# Shaping a minibinder against a Hydra AP-5 subunit

The target is the AP-5 complex subunit sigma-1-like protein of Hydra vulgaris, possibly just one domain of it. Its site is a helical surface where hydrophobic side chains lie among charged and polar ones.

Target sequence: MVLVFIVHALFCNEASNRGSTLKYWEAYAPLTKNIDDNCRNIEHENLVSIINRVNSEYSFRRDVANNKELIDQGTETGIFRLKNSLIPNVHSVLWKSSNGYAFVFVMVAGENITSAVDILGLIVKYSLSIFNMAENQDSQLLQYPEKMVALLHVFLPAGQLLFLNHRLIKQLERDLNKILSDKK

The binder has 65 residues and meets the site with two helices.

Starting binder: SEKEELEEFLEDIGEEFLDFQEEVQEEIKKADEEEAEELEEEFEEIKNEVIEIFVEIEKIVEELD

All structures and binding effects here are model predictions, not experimental findings. Each mutant is built on and compared with the template, the best design so far, which changes only where stated.

## The polar margins

What does Glu52Lys do, reversing a charge on the binder's second helix that has no steady target contact? The predicted effect is neutral. Lys52 finds no partner either, which probably explains the indifference.

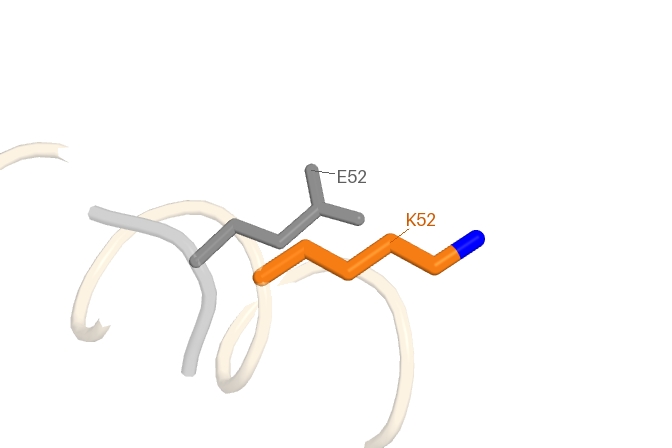
Glu52Lys has no target residue near enough to draw; close-ups show old side chains in gray, new ones in orange and target residues in blue. In every panel, a dashed line is a polar contact in that particular model; the discussion ignores those that don't recur across predictions.

Asp19, on the first helix, forms a salt bridge with the target's Arg53. How does Asp19Gln fare? It is predicted to destabilize the complex. The mutant has no reliable docked position, but a neutral amide plausibly cannot replace the acid's attraction to arginine.

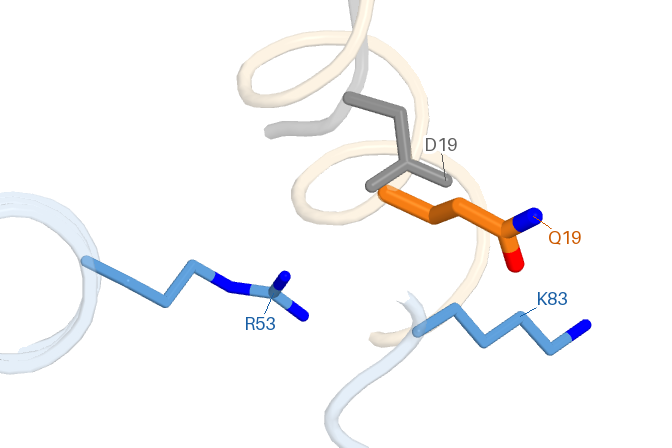
Asp19Gln, with the target's Arg53 and Lys83.

## Around the target's Phe60 and Val64

What follows from Ile51Asp, where isoleucine rests against the target's Phe60, Asp63, Val64 and Asn67? The predicted effect is negative, and the binding arrangement becomes uncertain. Aspartate would put a charge against hydrophobic surface and beside Asp63, both likely costs.

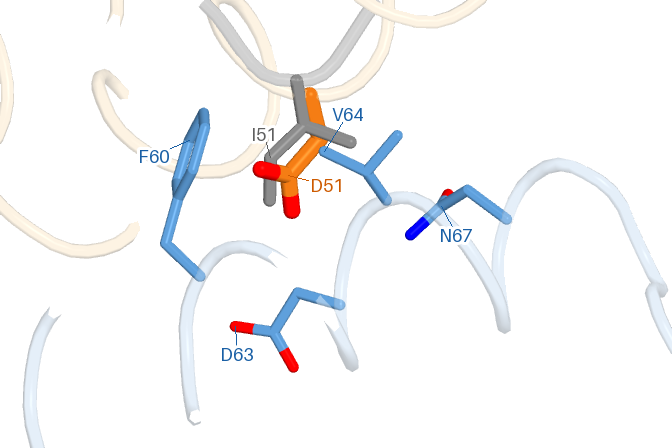
Ile51Asp laid onto the template's pose, with the target's Phe60, Asp63, Val64 and Asn67.

Binder Glu38 has no steady contact, while Phe54 lies against the target's Phe60 and Val64. What about Glu38Arg+Phe54Tyr? The pair is predicted to stabilize the complex and becomes the template. Tyr54 keeps the same partners and Arg38 gains none, so the contacts neither explain the gain nor assign it to one mutation.

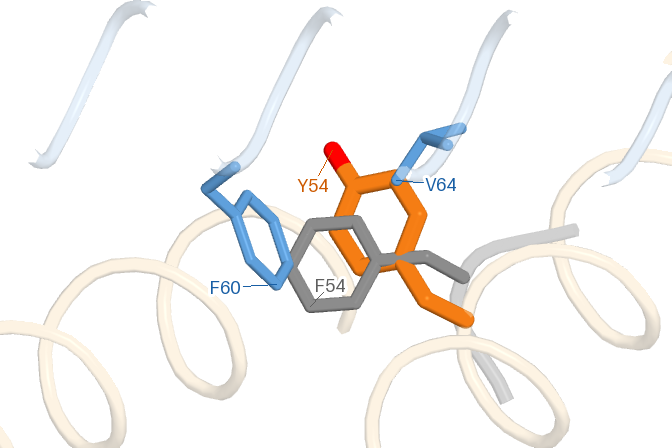
Phe54Tyr, with the target's Phe60 and Val64.

How does the complex respond to Glu15Gly+Ile51Leu? In this template Glu15 only grazes the target's Arg53, and Ile51 still covers Phe60, Asp63, Val64 and Asn67. Predicted binding is about unchanged. Gly15 also grazes Arg53, and Leu51 keeps its neighbors except Asn67. Elsewhere, binder Asp19 pairs with target Lys83 and binder Gln21 hydrogen-bonds to target Ser56, so small gains and losses may cancel.

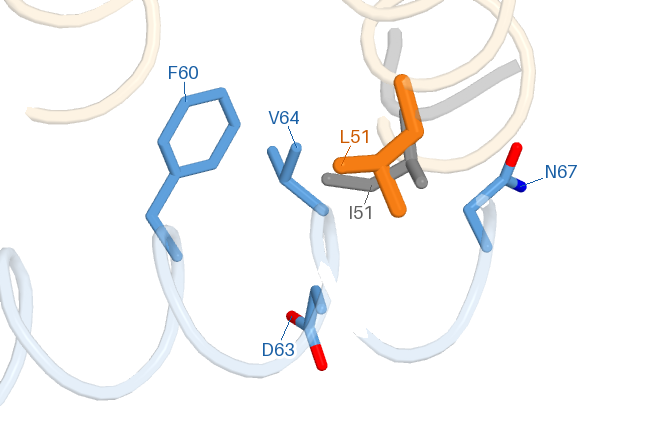
Ile51Leu, with the target's Phe60, Asp63, Val64 and Asn67.

Binder Leu18 sits against the target's Ser56 and Glu57. What comes of Leu18Phe? The predicted effect is positive, and this mutant is the new template. Phe18 keeps both contacts and extends to Arg53 and Phe60, suggesting that the broad ring covers this surface better. Meanwhile, Arg53 trades its salt bridges with binder Asp19 and Glu22 for one with Glu15.

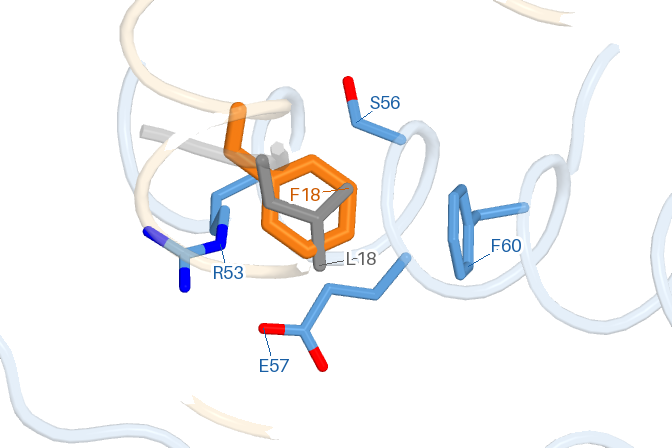
Leu18Phe, with the target's Arg53, Ser56, Glu57 and Phe60.

## Toward Lys68 and Lys83 of the target

What happens with Ile51Leu+Val55Ser, which alters the binder's contact with Phe60 at position 51 and its valine against Val64, Asn67 and Lys68? The predicted effect is strongly negative, with no dependable placement of the binder. Since Leu51 is tolerated in the earlier pairing, suspicion falls on serine's smaller, polar side chain, though Ser55 is never tested alone.

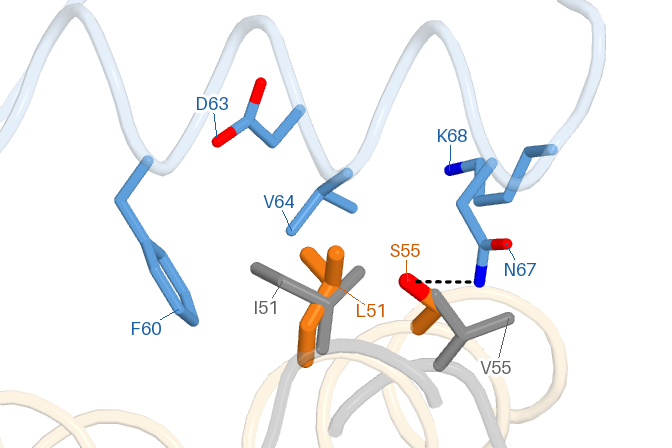
Ile51Leu+Val55Ser, with the target's Phe60, Asp63, Val64, Asn67 and Lys68.

Binder Glu62 forms a salt bridge with the target's Lys68. Where does Glu62Trp lead? It is predicted to destabilize the complex. The tryptophan makes no lasting contact, so a charge pair is apparently lost with nothing in return.

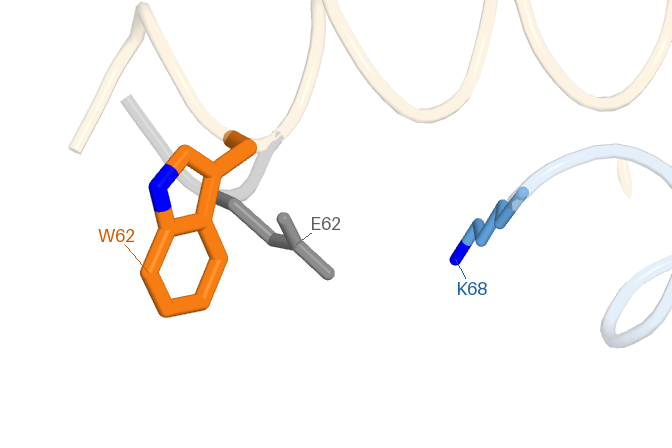
Glu62Trp, with the target's Lys68.

Binder Glu15 now bridges the target's Arg53 and Lys83, while Glu52 merely brushes Asn67. What is the effect of Glu15Phe+Glu52Ser? Predicted stability falls sharply, and no convincing binding mode emerges. Losing the salt bridges is the likelier cause, although the mutations are not separated. The earlier tolerance of Gly15 comes from a template without those bridges.

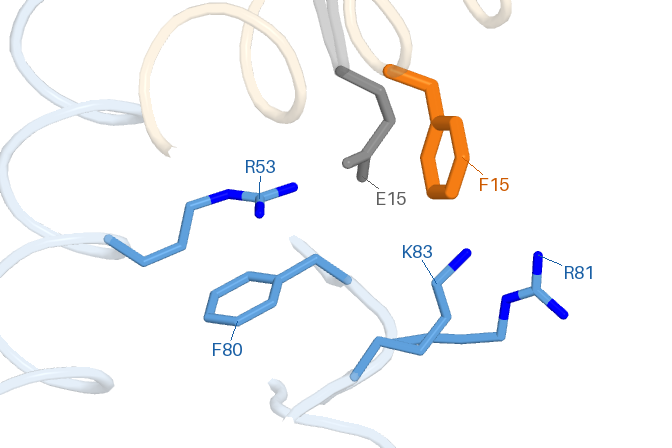
Glu15Phe, with the target's Arg53, Phe80, Arg81 and Lys83.

## Away from the interface

Does Glu40Met matter, at a binder position with no steady target contact? The predicted effect is negligible. Methionine also stays clear of the target, so the interface probably has little means of sensing it.

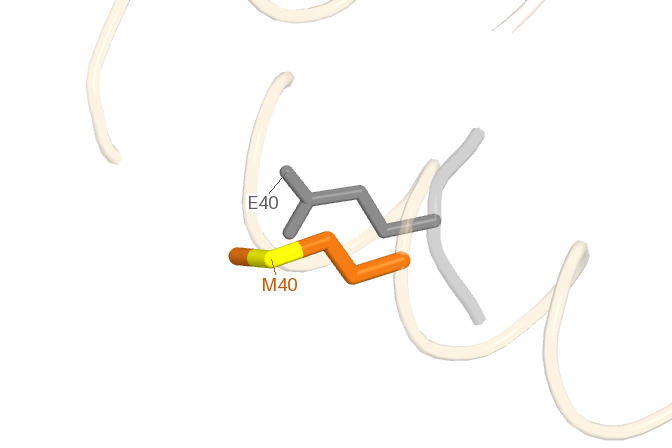
Glu40Met, with no target residue near enough to draw.

## Along both binder helices

What results from Glu15Lys+Phe17Arg, replacing the acid that pairs with the target's Arg53 and Lys83 and a ring that leans on Phe60? The pair is predicted to destabilize the complex greatly. Lys15 hardly reaches those two residues, now of like charge. Arg17 keeps Phe60, hydrogen-bonds to Ser56 and forms a salt bridge with Glu57. However, binder Phe18 shifts from Glu57 and Phe60 to Asn52, and Val55 loses Val64. The new polar bonds seem a poor trade for the disrupted packing and charge pairs.

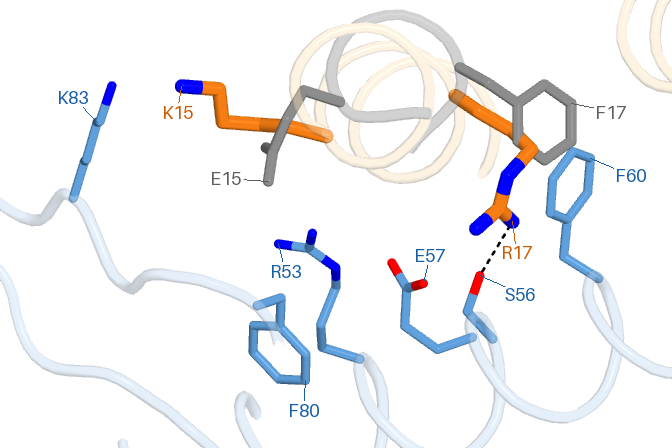
Glu15Lys+Phe17Arg, with the target's Arg53, Ser56, Glu57, Phe60, Phe80 and Lys83.

And Phe18His+Val55Asp? Phe18 spans the target's Arg53, Ser56, Glu57 and Phe60, and Val55 meets Val64, Asn67 and Lys68. The predicted effect is strongly negative, leaving the docking unresolved. Each helix exchanges a hydrophobic contact residue for a more polar one, and either or both could be responsible.

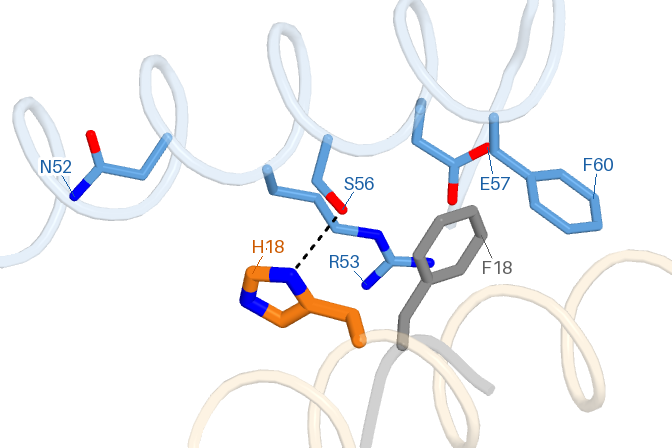
Phe18His, with the target's Asn52, Arg53, Ser56, Glu57 and Phe60.

How does Ile51Tyr turn out, putting a ring where isoleucine meets the target's Phe60, Asp63, Val64 and Asn67? It is predicted to destabilize the complex severely. With no trustworthy pose the reason is an inference, but tyrosine may be too bulky for this space.

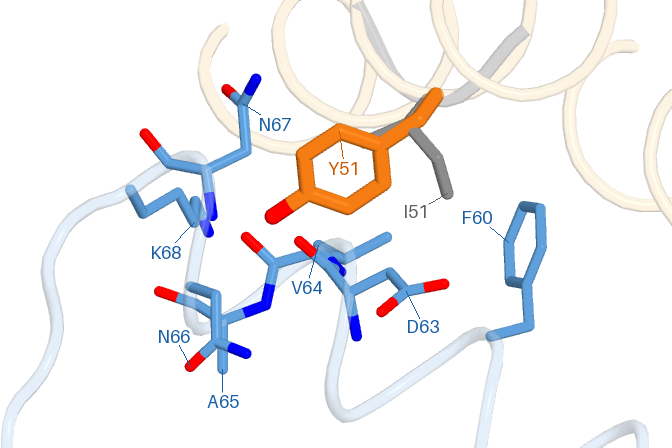
Ile51Tyr laid onto the template's pose, with the target's Phe60 and Asp63 through Lys68.

What of Gly14Tyr+Ile51Val, which combines a change at that same isoleucine with one at a glycine lacking steady contacts? The predicted effect is strongly positive, and the mutant becomes the template. Tyr14 lies against the target's Glu57, Phe60 and Arg61 and hydrogen-bonds to Glu57 and Arg61. Val51 retains all of isoleucine's partners, and binder Lys47 adds a hydrogen bond to target Ser59. Tyrosine's ring and hydroxyl plausibly suit this mixed surface, but neither mutation is tested alone.

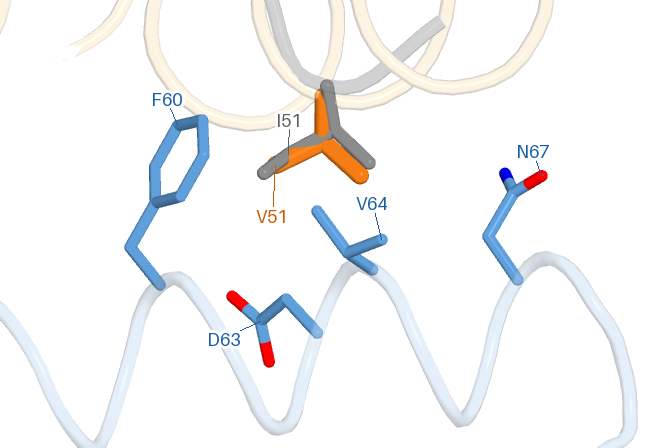
Ile51Val, with the target's Phe60, Asp63, Val64 and Asn67.

Binder Lys59 has no regular contact with the target. What does Lys59Asn change? Predicted stability stays about level. Asn59 only skims the target's Lys68, probably too lightly to matter.

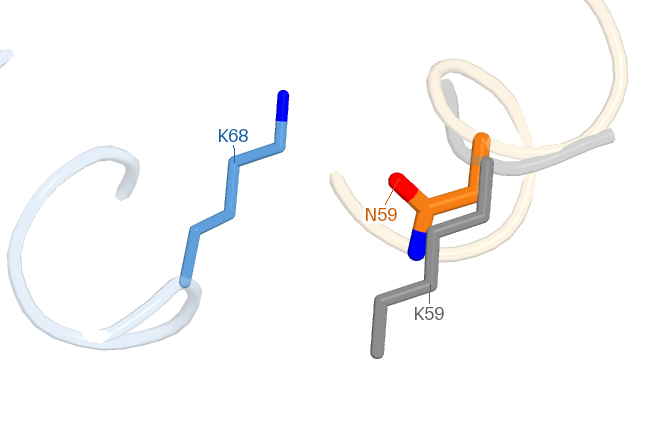
Lys59Asn, with the target's Lys68.

## From Arg53 to Arg61 of the target

What happens in Tyr14Trp+Phe18Glu, when the binder's rings covering the target from Arg53 to Arg61 are both replaced? The pair is predicted to destabilize the complex heavily, and no pose is credible. Tryptophan lacks tyrosine's hydroxyl, while glutamate removes a ring and brings negative charge near Glu57. Both are plausible costs, and their shares are unknown.

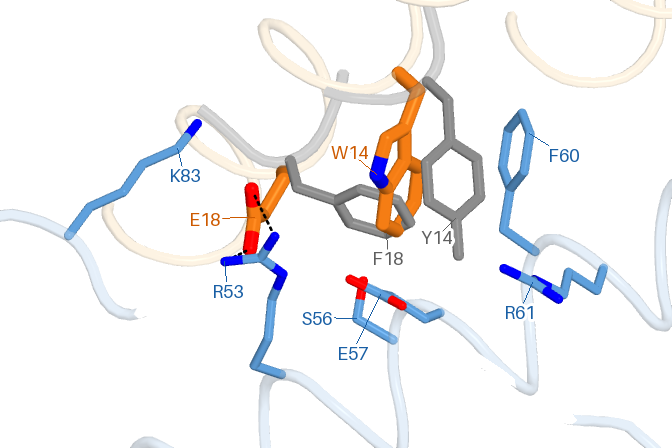
Tyr14Trp+Phe18Glu, with the target's Arg53, Ser56, Glu57, Phe60, Arg61 and Lys83.

How about Phe18Tyr, which adds a hydroxyl to the ring touching the target's Arg53, Ser56, Glu57 and Phe60? The predicted effect is negative. Tyr18 retains only Arg53 and Ser56. Binder Tyr14 also moves, losing Arg61 and its original hydrogen bond to Glu57, while touching Arg53 and bonding to Ser56 and the Glu57 backbone. The extra hydroxyl seems to unsettle both rings.

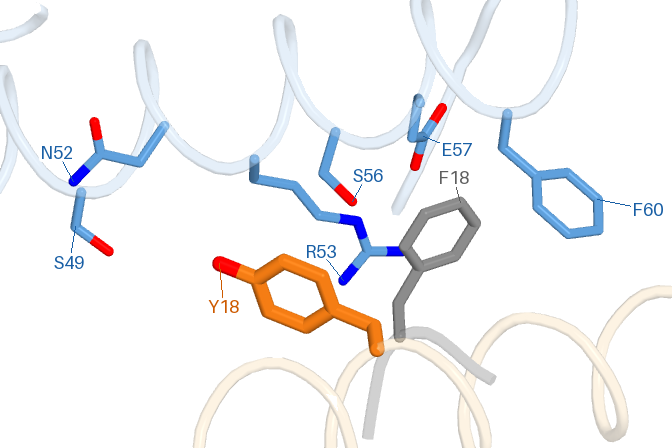
Phe18Tyr, with the target's Ser49, Asn52, Arg53, Ser56, Glu57 and Phe60.

## What this target wants

The best design carries Gly14Tyr+Leu18Phe+Glu38Arg+Ile51Val+Phe54Tyr. It is predicted to bind far better than the starting binder, with a confidently modelled interface.

Final binder: SEKEELEEFLEDIYEEFFDFQEEVQEEIKKADEEEAERLEEEFEEIKNEVVEIYVEIEKIVEELD

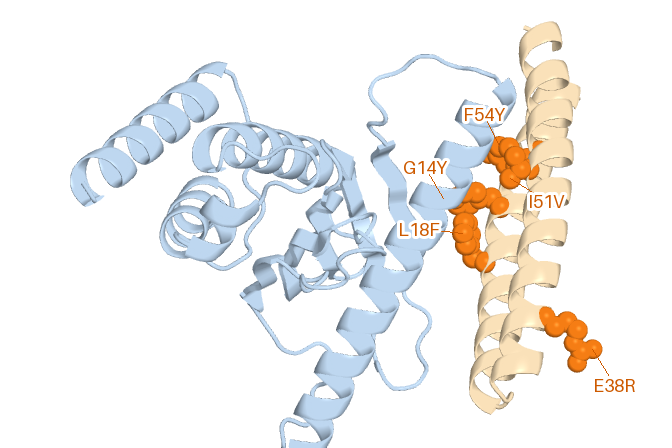
The final complex, with the target in pale blue, the binder in pale orange and side chains that differ from the start as orange spheres.

The predictions favor surrounding the target's Phe60 with binder rings at 14, 17, 18 and 54 and compact hydrophobic side chains at 50 and 51. Tyrosine suits position 14, where it can hydrogen-bond to Glu57 and Arg61, whereas 18 does best with phenylalanine. Valine or isoleucine fits at 51, and Val55 extends the packing across the target's Val64 to Lys68.

Around this core, the favored design pairs binder Lys47 with target Asp63 and Ser59, Gln21 with Ser56, and Glu58 and Glu62 with Lys68. The predictions also favor keeping acids at 15 and 19, near the target's basic residues, although their salt bridges vary between templates.

They disfavor charge or a large ring at 51, even an added hydroxyl at 18, and loss of the acid at 62. Polar replacements at 17 and 55 also look risky, though they are seen only in paired mutations. Single changes at 40, 52 and 59, which have little or no target contact, make little predicted difference.